Redesigning a nanobody against an archaeal methyltransferase domain protein

The target is a methyltransferase type 11 domain-containing protein from a Thermoplasmata archaeon.

Target sequence: MKKKLTNVETICSDCKTGLPDNSIDMVLLYDIFHDLREPTKILEELHRALKSKGILSFSDNHLKEDEIVPQITKGGLFRLSQKGKRIYSFLKNK

Starting nanobody, numbered sequentially along its chain: QVQLVESGGGVVQTGDSLMLSCTVSGHALSDLVVGWFRQTPRKQREFVAAIDGRRGIAIYGNSVKGRFTVSRDNAKNMVYLRMNSLKPEDTAVYFCAVRKFSHIILISAGEFKYWGQGTQVTVSS

The two are predicted to dock like this:
């Protein structure tokens, strides 16, 4: 199976950033989600690393609009905050 | 080796507007994410705004959303921060910083490799 990782050194092979809990302000997740091997684990790690008021900014041209929100909000980790034309903003649930 | 120079800081009154510039040398802006951060003497650096140089997508911190606008000019290798409706709590040293573009971008001060020297913005009551 081919590795589908980006040039983001903190999420490359084991769905871990190496960052402290609640340490990042925002994550930009653009045009990669459809290729992630373990999207649920990536979302869990991003939730852990984001600050309590942190934002997940999302776009993926390979997902339909009606797929994006359910995919990000399943599991209860995130909720939709703002829906733009191409960019969706999600807030971290506590 | 990437170098960053901020300009445009100064002393203004509450309600005024100000525009900061960040000149990036040594790397094409289209391969970078440029962030604006600010710092007061008593606090850690706060994320203000960022822009993806490739696609021009802008992201804002909660405290400035709706008031500040970030933009870029890839031909001049410059990024701008227009600050409207300034408040005394916006008083800080403003830094631009860069990291390489990627599909997953983590925004915190620790993820940005190169930083400018900073420009002071002071907002009087």
């Amino acid at each position: 199976m081919k590795k589908k990782l980006t040039n983001v050194e903190t999420i490359c092979s084991d769905c871990k950033t190496g960052l402290p809990d609640n340490s990042i302000d925002m994550v930009l997740l653009y045009d990669i989600f459809h290729d992630l091997r373990e999207p649920t684990k990536i979302l869990e790690e991003l939730h852990r690393a984001l600050k309590s008021k942190g934002i997940l900014s999302f776009s993926d041209n390979h997902l339909k609009e009606d797929e994006i929100v359910p995919q990000i909000t399943k599991g209860g980790l995130f909720r939709l905050s703002q829906k733009g034309k191409r960019i969706y903003s999600f807030l971290k649930n506590k | 080796q990437v170098q960053l120079v901020e300009s445009g800081g100064g002393v203004v009154q509450t309600g005024d507007s100000l525009m900061l510039s960040c000149t990036v040398s040594g790397h094409a802006l289209s391969d970078l994410v440029v962030g604006w951060f600010r710092q007061t003497p008593r606090k850690q650096r706060e994320f203000v705004a960022a822009i993806d140089g490739r696609r021009g997508i802008a992201i804002y911190g909660n405290s400035v959303k709706g008031r500040f606008t970030v933009s870029r000019d890839n031909a001049k290798n410059m990024v701008y921060l227009r600050m409207n409706s300034l408040k005394p709590e916006d008083t800080a040293v403003y830094f631009c910083a860069v990291r390489k573009f990627s599909h997953i971008i983590l925004i915190s001060a620790g993820e940005f490799k190169y930083w400018g020297q900073g420009t002071q913005v002071t907002v009087s009551s």

All structures here are computed, and every change in binding is a prediction of interface quality, not a measurement.

What happens if the nanobody's isoleucine 57 changes to valine in CDR2, and glutamate 111 to aspartate in CDR3?

Result: The candidate underperforms the starting design in silico. Ile57 rests against target Tyr30 and Ile87, while Glu111 only grazes target Leu19. Both replacements shorten a side chain, and the nanobody can no longer be placed reliably. Reduced hydrophobic contact at 57 is a plausible cause, but neither replacement is tested alone.

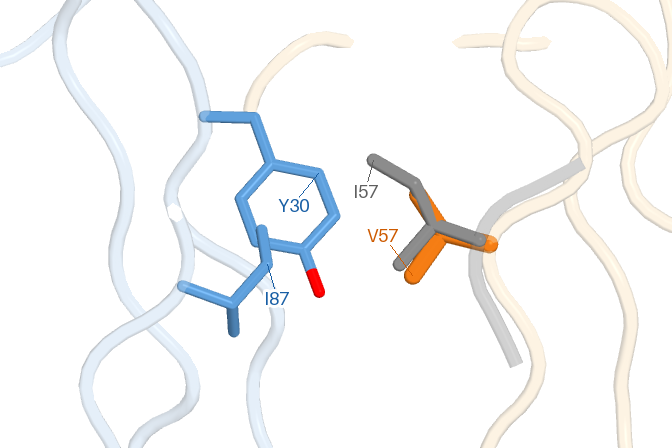
Isoleucine 57 to valine near target Tyr30 and Ile87, with the old side chain gray, the new one orange and target residues blue. Only one of the repeated predictions is pictured each time, with dashes for its possible hydrogen bonds; only those that persist from model to model count as bonds in the text.

How does CDR3 respond to histidine 103 to asparagine, leucine 106 to isoleucine, isoleucine 107 to methionine and serine 108 to glycine?

Result: This combination underperforms in silico, with no dependable bound structure. In the running best, His103 and Ile107 form backbone hydrogen bonds along a target strand, at Tyr30 and at Asp25 and Met26 respectively. Leu106 nestles against target Thr17, Ile24 and Val27, and Ser108 meets Ile24. Such strand pairing may be sensitive to side-chain shape and glycine's flexibility, though no single replacement can be blamed.

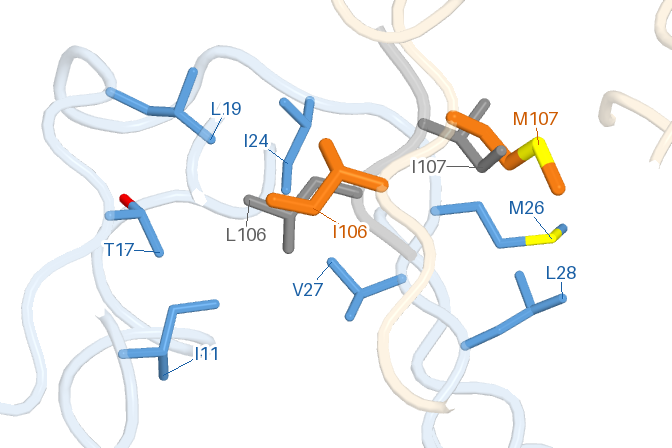
Leucine 106 to isoleucine and isoleucine 107 to methionine, with target Thr17, Ile24, Met26 and Val27.

What about changing only histidine 103 to arginine?

Result: In silico, it outperforms the starting design and becomes the running best. Arginine retains histidine's backbone bond to target Tyr30 and its contact with Ile32, and adds a hydrogen bond to the backbone of target Asp31. Its long stem and polar tip probably let it serve hydrophobic and polar neighbors at once.

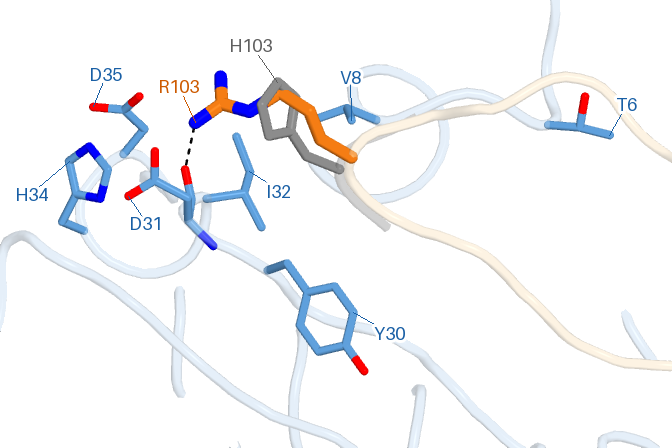
Histidine 103 to arginine, with target Tyr30, Asp31, Ile32 and Asp35.

How does isoleucine 107 to lysine, also in CDR3, fare?

Result: It underperforms by a wide margin in silico, and its placement becomes uncertain. Ile107 pairs its backbone with target Asp25 and Met26 and lays its side chain against Met26. A positive charge might seem to suit Asp25, but that side chain's partner is hydrophobic, and branched isoleucine also favors strand geometry more than lysine does.

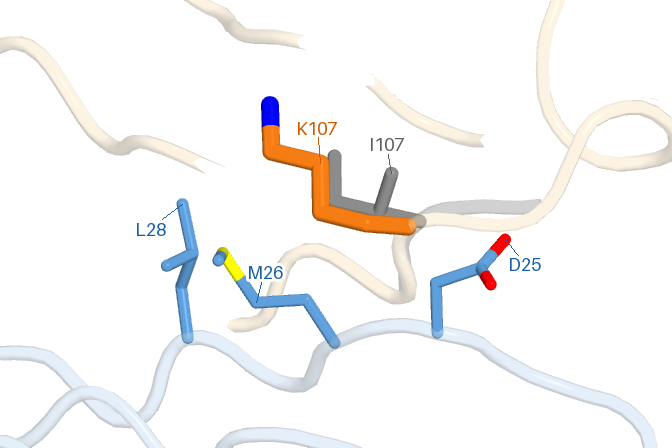
Isoleucine 107 to lysine, with target Asp25, Met26 and Leu28.

What does isoleucine 59 to methionine do in CDR2?

Result: The candidate outperforms the running best in silico and takes its place. Both side chains lie against target Met26 and Leu28, so no new partner explains the gain. Flexible methionine may simply fit this hydrophobic surface more closely.

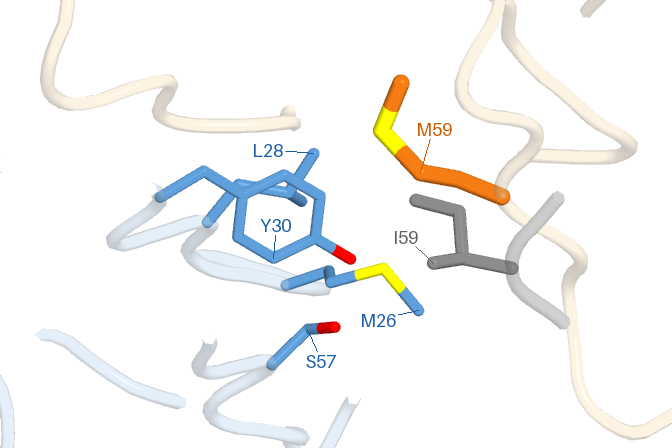
Isoleucine 59 to methionine, with target Met26 and Leu28.

Suppose CDR3 takes isoleucine 104 to lysine and leucine 106 to glutamine. What follows?

Result: The pair underperforms severely in silico, yielding no trustworthy complex. Ile104 had been touching target Val8, Leu29 and Ile32, and Leu106 touching Val27. Charged and polar groups are costly to bury among such residues, which probably explains the combined loss.

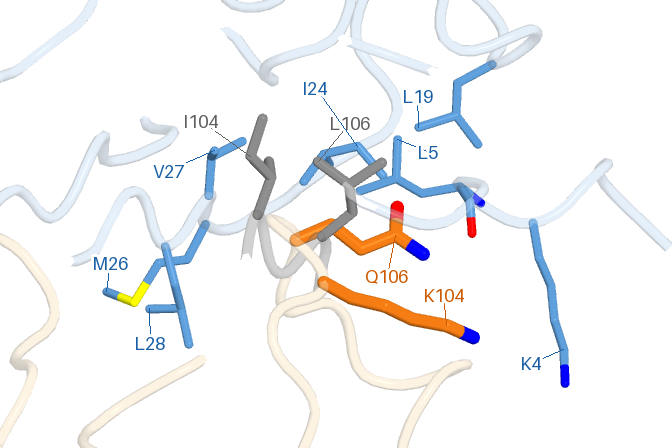
Isoleucine 104 to lysine and leucine 106 to glutamine, with target Leu19, Ile24, Val27 and Leu28.

Does glutamate 111 to glutamine make a difference?

Result: It runs about level with the running best in silico and is not kept. The neutral side chain trades a faint contact with target Leu19 for contact with Leu5, while the nanobody's framework Lys65 loses its hydrogen bond to target Gln82. Removing this charge seems to achieve little by itself.

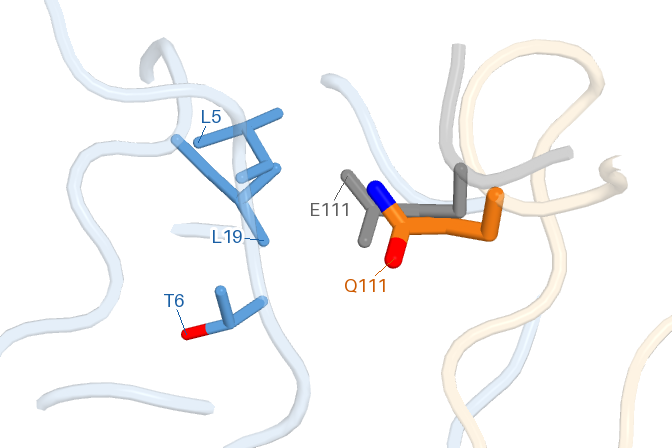
Glutamate 111 to glutamine, with target Leu5, Thr6 and Leu19.

And what of lysine 100 to arginine with glutamate 111 to threonine, both in CDR3?

Result: Together they outperform the running best in silico, and both are carried forward. Thr111 settles against target Leu19, which glutamate only brushed, perhaps helped by its methyl group. Neither residue at 100 holds a steady target contact, but an indirect effect on the loop is possible, so the credit stays with the pair.

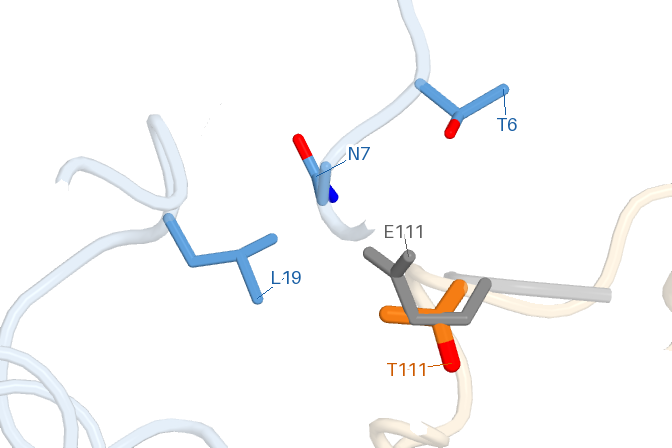
Glutamate 111 to threonine, with target Thr6, Asn7 and Leu19.

What comes of arginine 55 to lysine and methionine 59 to isoleucine in CDR2, plus isoleucine 107 to methionine and serine 108 to glutamine in CDR3?

Result: In silico the set underperforms, and the nanobody shifts on the target. Lys55 keeps arginine's contact with target Tyr30 and adds hydrogen bonds to Tyr30 and Arg86, and Gln108 meets target Ile24 more firmly than serine did. However, position 59 loses target Leu28, position 107 loses its backbone bond to target Asp25, and Thr111 leaves target Leu19. The new contacts apparently cannot offset a poorer fit along the strand.

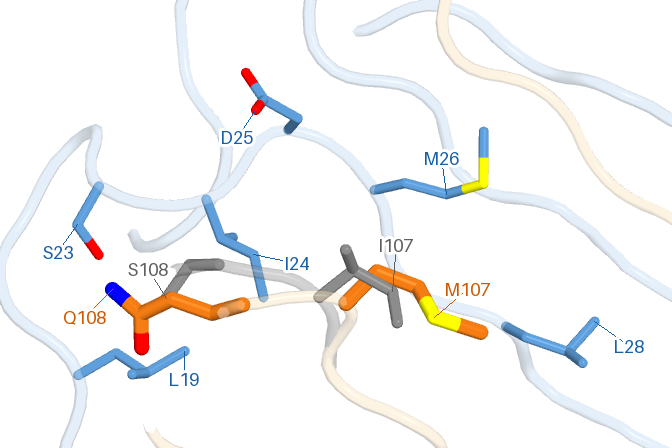
Isoleucine 107 to methionine and serine 108 to glutamine, with target Ile24, Asp25 and Met26.

What is the effect of isoleucine 104 to phenylalanine?

Result: This replacement underperforms the running best in silico. Isoleucine here touches target Ile11, Leu29 and Ile32, and the ring extends that reach to Val8, Val27 and Leu46. Elsewhere some contacts form, while Thr111 loses target Leu19. The contacts do not readily explain the decline, though the ring may crowd the pocket.

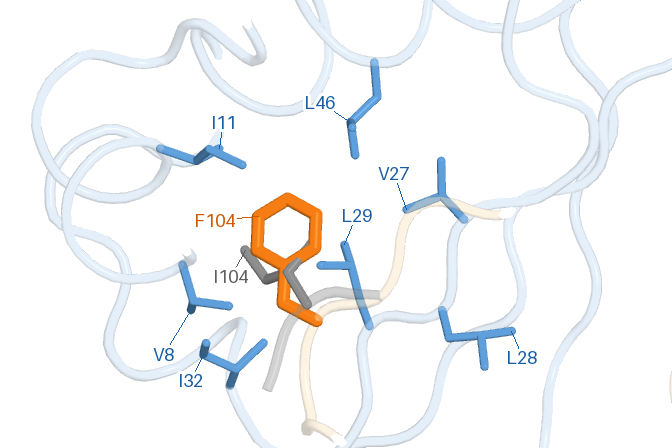
Isoleucine 104 to phenylalanine, with target Val8, Ile11, Val27, Leu29, Ile32 and Leu46.

How does the nanobody fare with arginine 103 to leucine, isoleucine 104 to leucine, leucine 106 to valine and isoleucine 107 to threonine?

Result: It underperforms heavily in silico, and no convincing binding arrangement emerges. In the running best, Arg103 bonds to the backbone of target Asp31 and forms a salt bridge with Asp35, neither of which a leucine side chain can do. The other replacements reshape or shrink the hydrophobic side chains facing target Leu29, Val27 and Met26. Any of these could contribute.

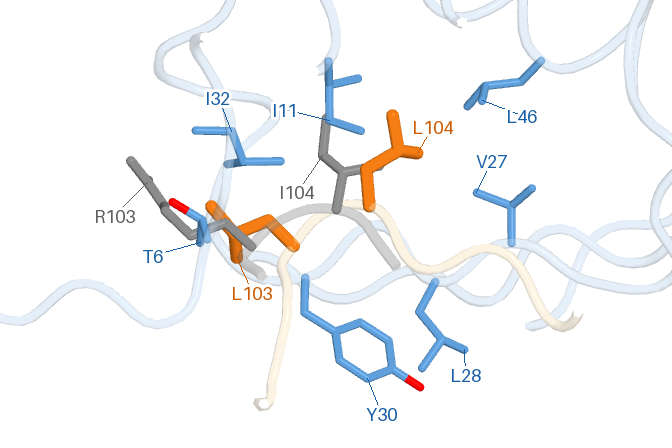
Arginine 103 to leucine and isoleucine 104 to leucine, with target Ile11, Tyr30, Ile32 and Leu46.

What happens with aspartate 52 to valine in CDR2?

Result: The candidate roughly ties the running best in silico and is set aside. Valine reaches target Leu28, where aspartate had no steady partner. Meanwhile the nanobody's Arg55 leaves target Tyr30 and approaches the similarly charged target Arg86, so repulsion may cancel the hydrophobic gain.

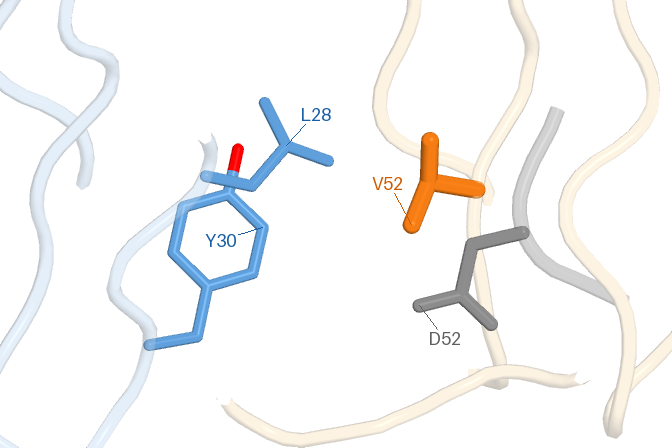
Aspartate 52 to valine, with target Leu28 and Tyr30.

What does the interface make of isoleucine 107 to aspartate?

Result: The candidate underperforms sharply in silico. Aspartate still bonds to the backbone of target Asp25 and Met26, but it puts a negative charge beside Asp25. The nanobody shifts, and its framework Phe47 and Lys65 lose target Asp25 and Gln82. Since lysine also fares badly here, losing the hydrophobic side chain probably matters beyond any repulsion.

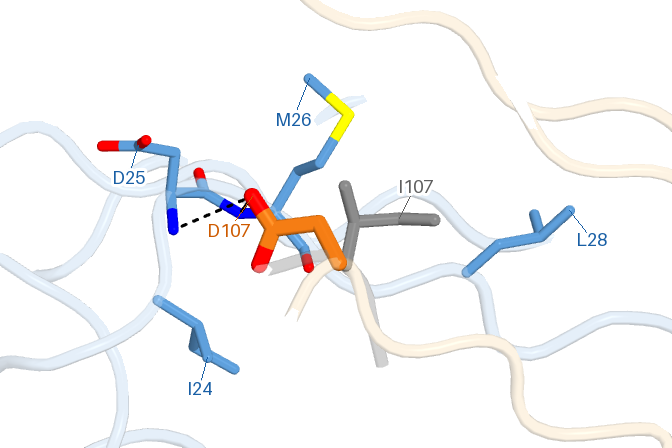
Isoleucine 107 to aspartate, with target Asp25, Met26 and Leu28.

How do methionine 59 to isoleucine and threonine 111 to glutamine work together?

Result: They underperform the running best in silico. Ile59 still touches target Met26 and Leu28, but Gln111 only skims target Leu19, and the nanobody's Phe47 loses target Asp25. The earlier advantage of methionine and the looser contact at 111 could both be involved.

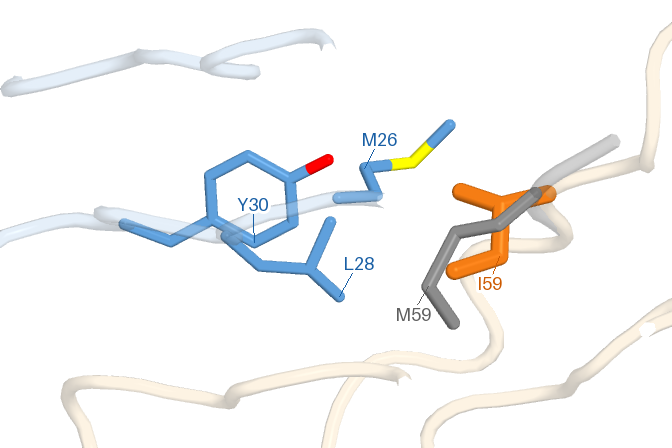
Methionine 59 to isoleucine, with target Met26, Leu28 and Tyr30.

Now consider aspartate 52 to valine and methionine 59 to isoleucine in CDR2, with phenylalanine 101 to valine and lysine 113 to aspartate in CDR3. What happens?

Result: This candidate outperforms the running best in silico, and all four replacements are adopted. Val52 gains target Leu28, Ile59 keeps Met26 and Leu28, and the nanobody's Ile107 now reaches Leu28 too. Position 101 has no steady contact before or after, and Asp113 just brushes target Thr6, where lysine had no partner. The gain comes despite Arg55 nearing target Arg86 and Thr111 leaving target Leu19. A hydrophobic cluster around Leu28 may help, but Val52 alone made no difference and isoleucine at 59 earlier trailed methionine, so the cause remains open.

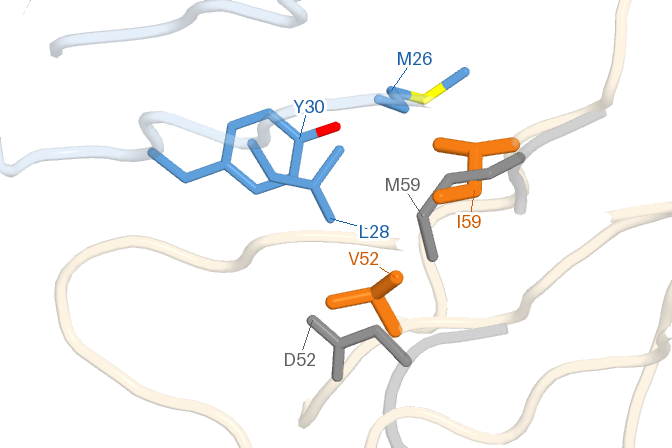
Aspartate 52 to valine and methionine 59 to isoleucine, with target Met26, Leu28 and Tyr30.

What about glycine 26 to leucine in CDR1, together with aspartate 113 to tyrosine?

Result: In silico, little changes, and the running best stands. The nanobody's position 26 stays clear of the target, and Tyr113 gives up aspartate's light touch on target Thr6. Both positions seem too peripheral for the extra bulk to matter.

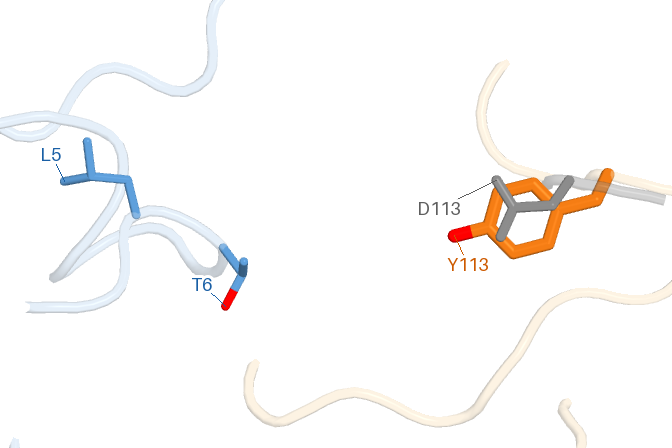
Aspartate 113 to tyrosine, with target Leu5 and Thr6.

And aspartate 113 to glutamate?

Result: It performs much like the running best in silico, so aspartate stays. The longer side chain contacts target Leu5 and Thr6 and hydrogen-bonds to the Thr6 backbone. These additions may count for little because they lie at the rim, where water competes for polar groups.

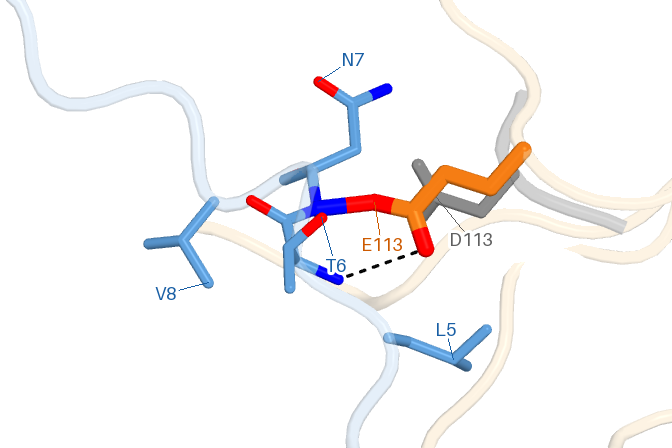
Aspartate 113 to glutamate, with target Leu5 and Thr6.

What happens when the reverse of an earlier replacement, arginine 103 to histidine, is made?

Result: The two are about even in silico, and arginine is retained. In this background Arg103 only lies against target Ile32, without its earlier polar bonds, while histidine touches Ile11 and Ile32. Arginine's advantage therefore seems to depend on the rest of the design.

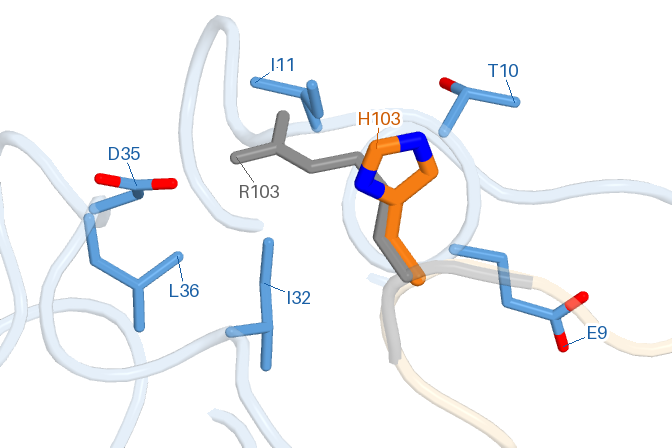
Arginine 103 to histidine, with target Ile11, Ile32 and Asp35.

The best design overall carries Val52, Arg100, Val101, Arg103, Thr111 and Asp113, with position 59 back at its original isoleucine. It far outperforms the starting nanobody in silico, and its interface is predicted with confidence.

Final sequence: QVQLVESGGGVVQTGDSLMLSCTVSGHALSDLVVGWFRQTPRKQREFVAAIVGRRGIAIYGNSVKGRFTVSRDNAKNMVYLRMNSLKPEDTAVYFCAVRRVSRIILISAGTFDYWGQGTQVTVSS

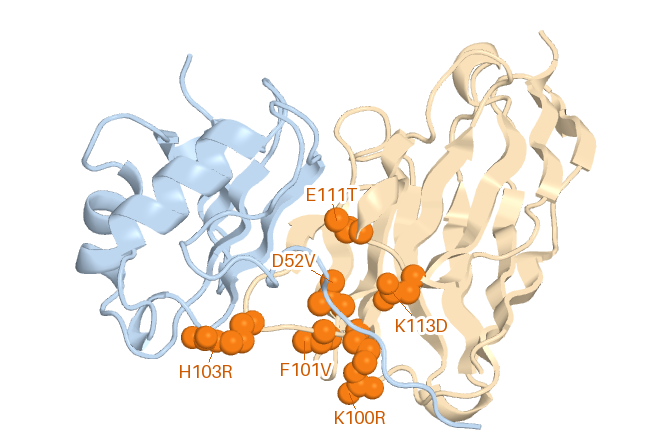
The whole final complex, with the target pale blue, the nanobody pale orange and side chains that differ from the start as orange spheres.

So what does this target want from a binder? The predictions favor a CDR3 that pairs with the target strand, with the backbones of Ile105 and Ile107 bonding to target Leu28, Asp25 and Met26. They favor aliphatic side chains along that stretch: Ile104 against target Leu29, Ile105 against Leu28, Leu106 against Thr17, Ile24 and Val27, and Ile107 against Met26 and Leu28. At 103, beside target Ile32, arginine does at least as well as histidine.

From CDR2, the favored design offers further hydrophobic cover, with Val52 on target Leu28, Ile57 on Tyr30, and position 59 on Met26 and Leu28, where methionine or isoleucine serves depending on its neighbors. The framework adds Phe47 against target Asp25 and hydrogen bonds from Asn62 and Lys65 to target Lys53 and Gln82. The nanobody's position 113 tolerates varied side chains.

The predictions disfavor either charge at 107, phenylalanine at 104, polar replacements at 104 and 106 together, and reshaping several residues of the paired strand at once. Extra contacts alone do not reliably improve predicted binding, and a replacement is best judged alongside the residues that surround it.